# A nanobody against putidaredoxin

The site on putidaredoxin addressed here mixes two kinds of chemistry. Glutamates E58, E66 and E97 and lysine K95 lie among the nonpolar A61, A62, L63, F64 and A65, on short helices and adjoining loops. A binder has to cover the nonpolar surface without stranding the charges around it.

Target sequence: MSQEIILHYKSADGTIRTVDARVGDSVMDTAVQNDVDEVVAECGGSLICATCHVYLDESTAALFAEPDDMELEMLEGVAAERRENSRLSCQLIIKPELAGHTIETPERQ

Starting nanobody: EVQLVESGGGLVQTGDSLRLSCAASGSNLSNYATAWFRQAPGKQRELVARVLRRGSLSYADFAKVRFTISRDTAKQTVYLQMSSLRPEDTAVYYCAVVEYYDDYWGQGTQVTVSS

Computed backbone of the complex, before any changes:
């Protein structure tokens, strides 16, 4: 059985949704499973769309590998503003160190 | 595998400077982001600074003015220069390389700042 942690999703209007997240699931899957509607995930994490776009603060971003070239290319197509801290949440696998962190969802996908 | 060994910690006074080193073996640091984290007693581990694989630097807010991260790829070493140290900086400092499937952490080096 995998470990569960507390994870927060913050929408563009400042609303925070707190969920239980399973270590080993993606940030995208966790959002979809907990009805965080700002994560659409049209391609189901196949990295052929950009509808799982999120923003990470520095402390959260440091817990994950930098985006590879394919992710960087897909990030060019996000509907909301692409920032230096933009990630595709399907590429972010939940780990214990993520406990208590906040994932910011953009205003639209 | 990447192995990381921190050094340079110790007991210092408020206002002192200290330089931490993180020696890496088993891989080329230019292929990875490398970060310094710290963990004080009773607190969660927190980011201090990170150097991205292409050389860009980022810092936690508390570190932006007083700390400098740098990387020497010829020596396969990442440094954290700490200045104007305060008792609040007392912690175990860890060097880390974070990859998609694997995280690599050093054993940590203790920094203690007395008032």
């Amino acid at each position: 059985m995998s470990q569960e942690i507390i994870l927060h999703y913050k929408s563009a209007d400042g609303t925070i949704r707190t969920v239980d997240a399973r270590v080993g699931d993606s940030v995208m899957d966790t959002a979809v499973q907990n009805d965080v509607d700002e994560v659409v995930a049209e391609c189901g994490g196949s990295l052929i769309c950009a509808t799982c776009h999120v923003y990470l603060d520095e402390s959260t971003a440091a817990l994950f590998a930098e985006p590879d070239d394919m992710e960087l290319e897909m990030l060019e197509g996000v509907a909301a503003e692409r920032r230096e801290n933009s990630r595709l949440s399907c590429q972010l696998i939940i780990k214990p160190e993520l406990a208590g962190h906040t994932i910011e969802t953009p205003e639209r996908q | 595998e990447v192995q990381l060994v921190e050094s340079g910690g110790g007991l210092v006074q408020t206002g002192d400077s200290l330089r931490l080193s993180c020696a890496a073996s088993g891989s080329n640091l230019s292929n990875y982001a490398t970060a310094w984290f710290r963990q004080a007693p009773g607190k969660q581990r927190e980011l201090v600074a990170r150097v991205l694989r292409r050389g860009s630097l980022s810092y936690a807010d508390f570190a932006k003015v007083r700390f400098t991260i740098s990387r020497d790829t010829a020596k396969q070493t990442v440094y954290l220069q700490m200045s104007s140290l305060r008792p609040e900086d007392t912690a175990v400092y860890y060097c880390a390389v974070v990859e998609y499937y694997d995280d690599y952490w050093g054993q940590g080096t203790q920094v203690t700042v007395s008032s």

All structures and binding outcomes here are computed predictions, with nothing measured. Numbering runs sequentially along each chain, not by an antibody scheme. Each trial makes substitutions in the template, the best design so far.

## CDR2 and the target's E58–P67 stretch

Trial 1. The R50G variant shows sharply reduced predicted binding. In the template, CDR2's R50 hydrogen-bonds to the backbone of target A61 and rests against A62. Glycine has no side chain for either job, and the variant finds no reliable binding mode.

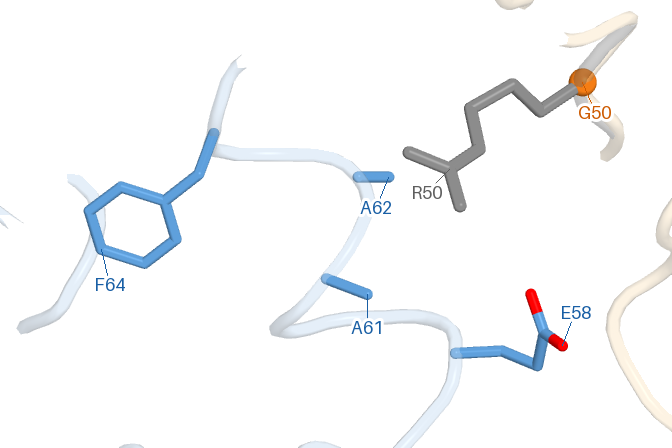
R50G laid onto the template's pose near target A61 and A62, with the old side chain gray, the new residue orange and target residues blue. In every panel, a dashed line is a polar contact in that particular model; a bond that most other predictions lack is treated as absent in the text.

Trial 2. After A33R+R50L, the binder is predicted to bind much more loosely. CDR1's small A33, which lies against target E66, becomes bulky, while leucine cannot supply R50's hydrogen bond. The complex is too uncertain to separate the two effects.

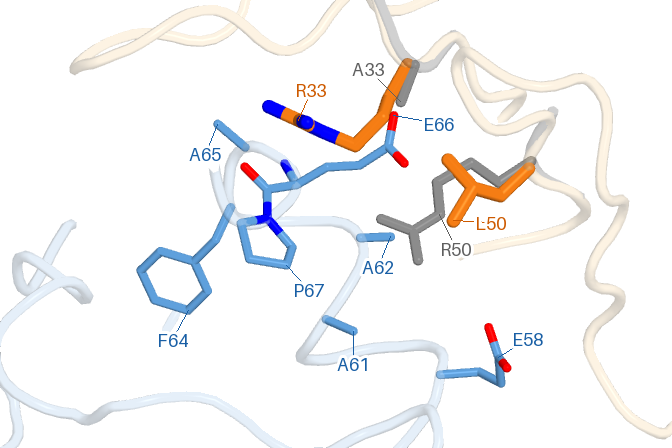
A33R+R50L laid onto the template's pose near target A61, A62 and E66.

Trial 3. Predicted annotation for R53P+S58M: strongly affinity-reducing. Binder R53 makes a salt bridge and a backbone hydrogen bond with target E66, plus a hydrogen bond to the P67 backbone. Proline has neither a charge nor a backbone NH, and methionine gives up binder S58's hydrogen bond to target E58. No dependable pose emerges.

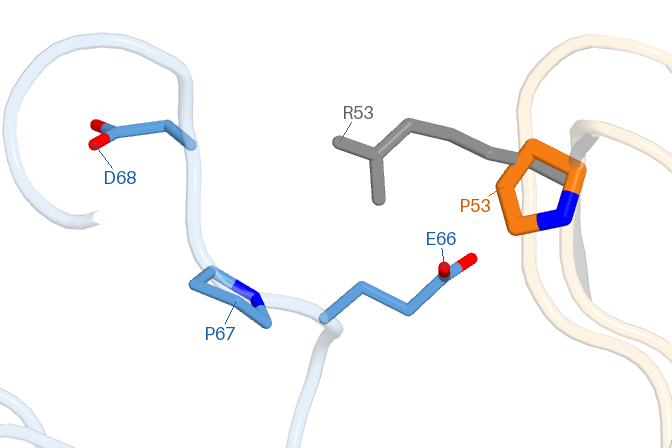
R53P laid onto the template's pose near target E66, P67 and D68.

Trial 4. When S58L+Y59R is applied, contact with the target is expected to persist about unchanged. Leucine replaces the hydrogen bond to target E58 with packing, and binder position 59 only grazes E58 as either residue. Binder R50 gains a hydrogen bond to the target F64 backbone. The serine hydroxyl thus seems dispensable, but the template stays.

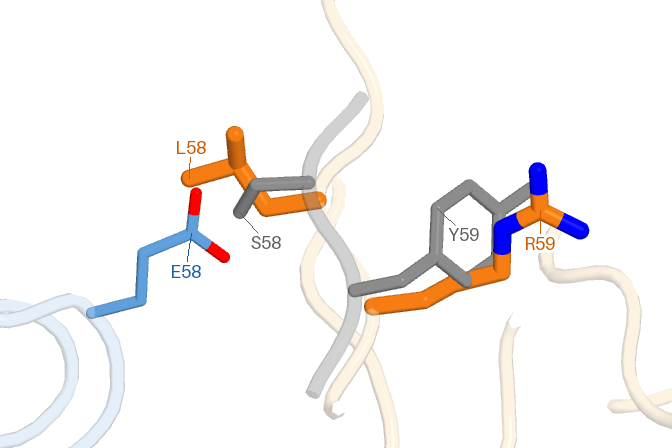
S58L+Y59R beside target E58.

Trial 5. The R50Y+L52I variant shows reduced predicted binding and no trustworthy pose. A rigid ring replaces the flexible arginine that reaches the target A61 backbone, and a β-branched side chain replaces the leucine lying on target E66. Either could disturb the fit.

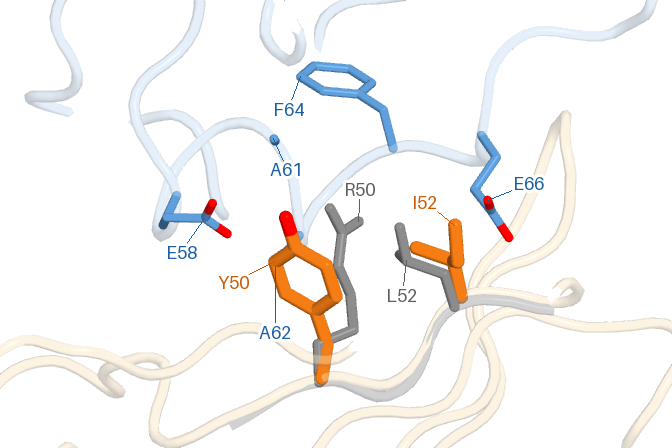
R50Y+L52I laid onto the template's pose near target A61, A62 and E66.

Trial 6. After R53Y+S58T, the binder is expected to bind far more loosely, and its placement becomes uncertain. Threonine keeps a hydroxyl for target E58, whereas tyrosine cannot form R53's salt bridge with target E66. The lost charge is the likelier cause, though it is not tested alone.

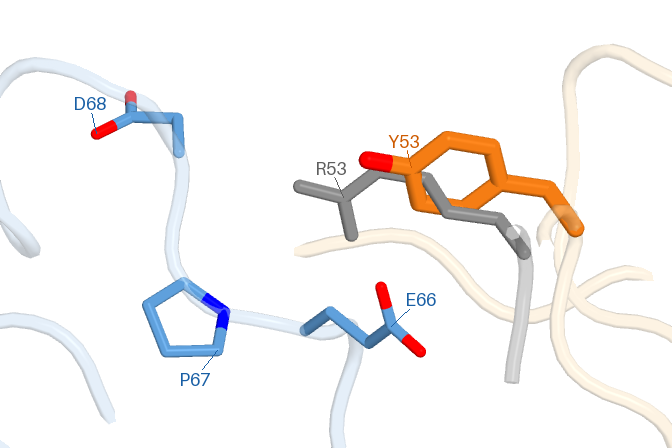
R53Y near target E66, P67 and D68.

## CDR3, CDR2 and the patch around target F64

Trial 7. Predicted annotation for V98I+Y100K: affinity-enhancing. In CDR3, V98 touches target L63 and F64, while the slightly larger I98 packs against F64. Y100 lies on target A65, whereas the long, flexible K100 hydrogen-bonds to target Q91. The pair plausibly adds a polar contact while keeping F64 covered, and both substitutions enter the template.

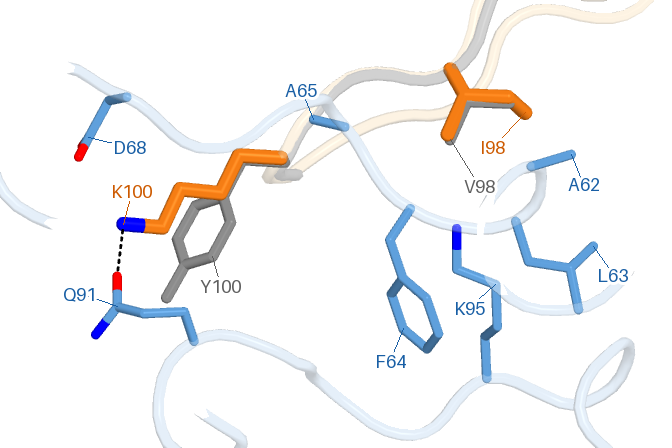
V98I+Y100K near target L63, F64, A65 and Q91.

Trial 8. When R50Y is applied alone, modelled contact with the target weakens greatly. No convincing pose remains, so losing this arginine's contacts with target A61 and A62 appears sufficient to undo the interface. Tyrosine's hydroxyl seems a poor stand-in for a guanidinium group reaching backbone carbonyls.

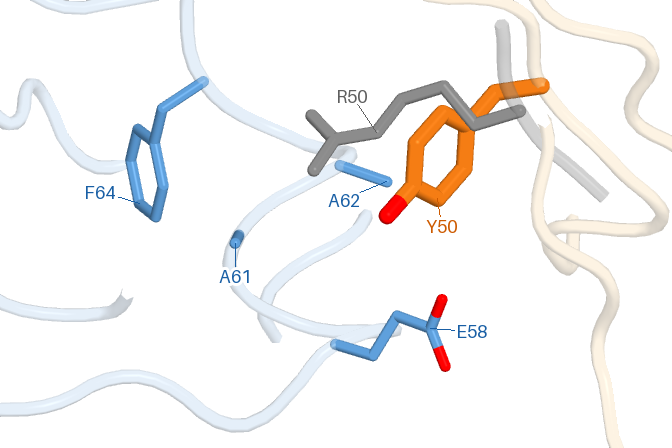
R50Y near target A61, A62 and F64.

Trial 9. The I98Y variant shows much lower predicted binding. Isoleucine fits against target F64, but with tyrosine the complex cannot be placed reliably. The space probably suits a compact aliphatic group better than a long ring with a polar tip.

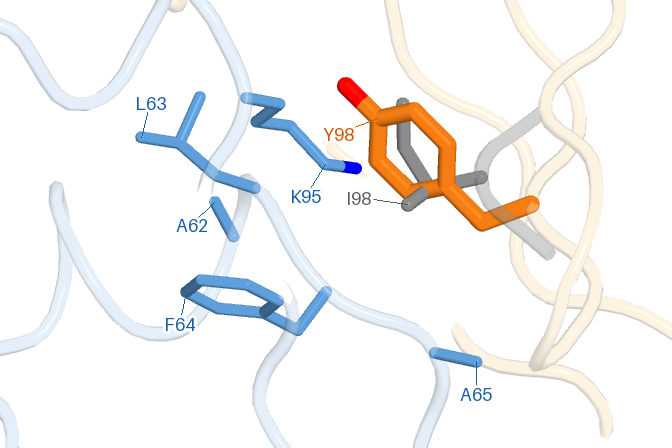
I98Y near target L63, F64 and A65.

Trial 10. After S56G+I98V, the binder is predicted to bind more loosely. Binder position 56 has no lasting target contact as either residue, and valine still meets target F64, so the contacts do not explain the drop. Less nonpolar bulk at 98 or a floppier CDR2 could be responsible.

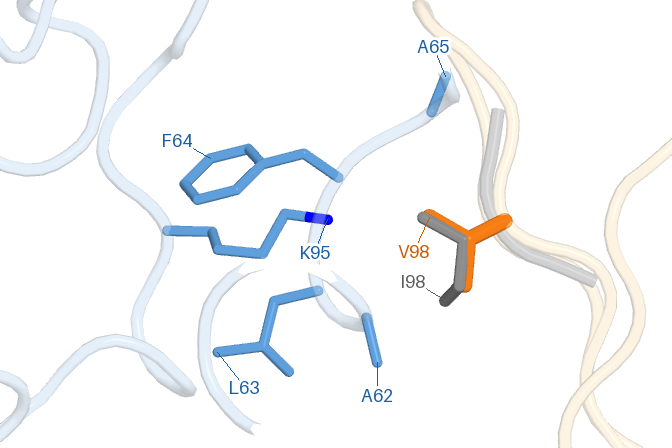
I98V near target L63, F64 and A65.

Trial 11. Predicted annotation for R50M+S58R: strongly affinity-reducing. Methionine approaches arginine's length but cannot donate its hydrogen bond to the target A61 backbone. An arginine at 58 might pair with target E58, yet the variant has no well-defined pose.

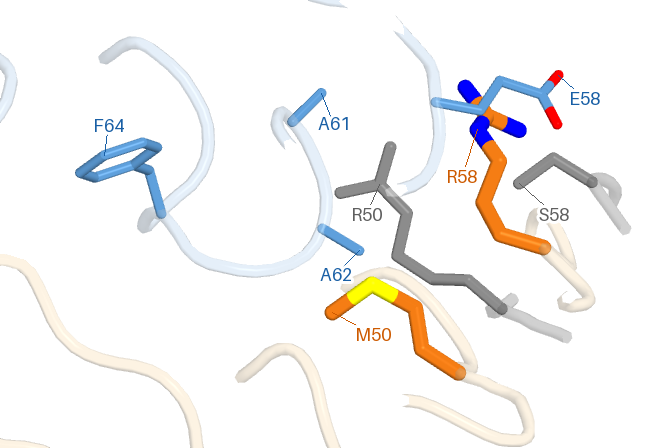
R50M+S58R near target E58, A61 and A62.

Trial 12. When R50F+I98W is applied, contact with the target is expected to weaken drastically. Phenylalanine removes the hydrogen-bond donor facing target A61, and tryptophan probably crowds target F64. The binding mode is unresolved, and both changes resemble substitutions that do badly alone.

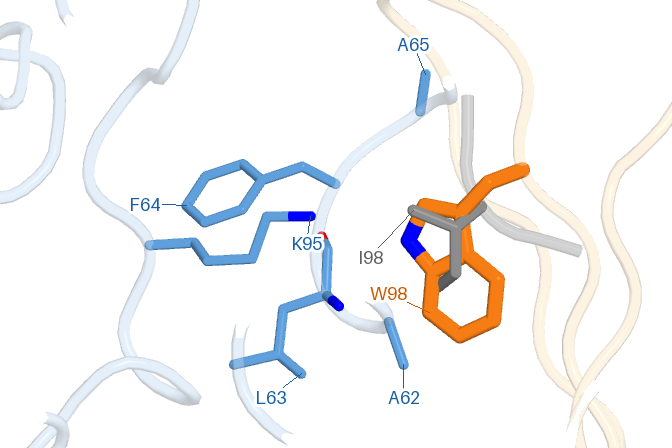
I98W laid onto the template's pose near target L63, F64 and A65.

## Binder residues facing target E66, A65 and E58

Trial 13. The L52S variant shows greatly improved predicted binding and becomes the template. L52 presses against target E66, while serine only brushes it. Binder R50 moves its hydrogen bond from the target A61 backbone to that of A62, and binder R53 loses its bond to target P67. In the framework, F37 shifts from target A62 to E97, and R45 gains a salt bridge with E97. Removing nonpolar bulk beside a carboxylate seems to let the whole binder settle differently.

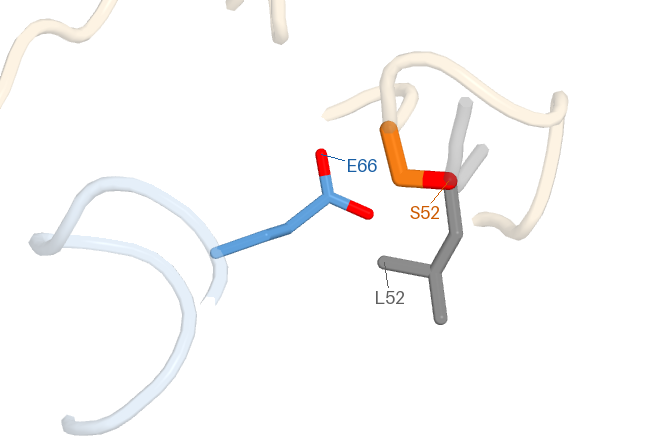
L52S beside target E66.

Trial 14. After I98T+E99D, the binder is predicted to bind much more loosely, with no credible pose. Threonine puts a hydroxyl where isoleucine covers target F64. Aspartate shortens binder E99, which only skims target A65 and K95.

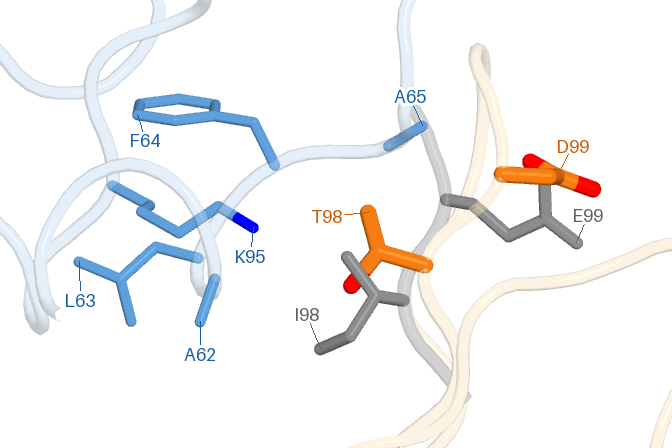
I98T+E99D near target F64, A65 and K95.

Trial 15. Predicted annotation for E99D alone: affinity-reducing. Aspartate still skims target A65 but no longer reaches K95, and binder R50 regains its hydrogen bond to the target A61 backbone. A weaker attraction to the lysine may explain the loss. The milder drop than in trial 14 suggests that I98T does harm of its own.

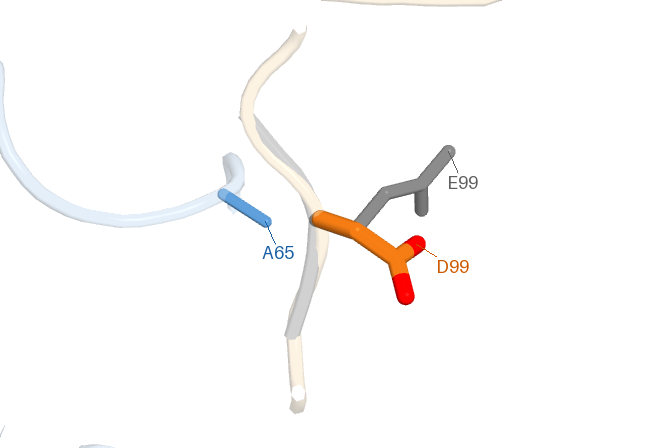
E99D beside target A65.

Trial 16. When S52G+S58Y is applied, contact with the target is expected to strengthen. Glycine, like serine, has only marginal contact with target E66. S58, which in this template packs against target E58, gives way to a ring spanning target E58, S59 and A62. Binder L47 picks up target L63, while binder Y59 and K64 lose a backbone hydrogen bond and a salt bridge, respectively, with target E58. Broader packing may outweigh those losses, though neither substitution is isolated. Both are kept.

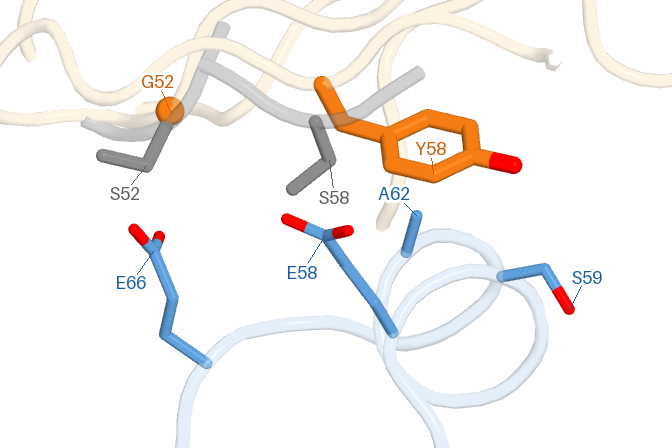
S52G+S58Y near target E58, S59, A62 and E66.

## The assembled interface

The best design is that of trial 16, carrying L52G+S58Y+V98I+Y100K. It is predicted to bind far better than the starting nanobody, with a confidently modelled interface.

Final sequence: EVQLVESGGGLVQTGDSLRLSCAASGSNLSNYATAWFRQAPGKQRELVARVGRRGSLYYADFAKVRFTISRDTAKQTVYLQMSSLRPEDTAVYYCAVIEKYDDYWGQGTQVTVSS

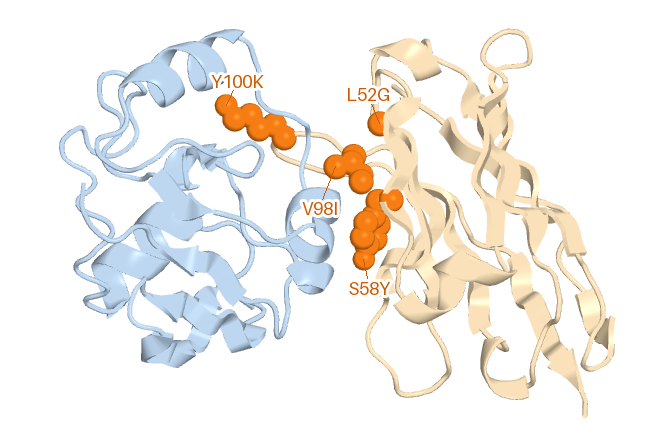
The whole final complex, with the target pale blue, the binder pale orange and the side chains that differ from the start as orange spheres.

## What this target wants

The predictions favor two arginines in CDR2. R50 hydrogen-bonds to the backbone of target A62 and F64, and every variant lacking it does worse. R53 pairs with target E66, although its replacements are tested only alongside changes at 58. Between the arginines, position 52 does best when small, as serine or glycine. Position 58 accommodates tyrosine across target E58, S59 and A62.

In CDR3, the predictions favor a compact aliphatic residue at 98 against target F64, with isoleucine in the best design. They also favor glutamate over aspartate at 99. K100, introduced together with I98, reaches target Q91, while Y101 covers target I93 and D103 pairs with target K95.

The framework contributes too, though no trial varies it. Binder F37 and L47 cover target L63, and F37, R45 and W105 gather around target E97.

The predictions argue against replacing either arginine, keeping leucine's bulk at 52, placing an aromatic or polar side chain at 98, or shortening the acid at 99.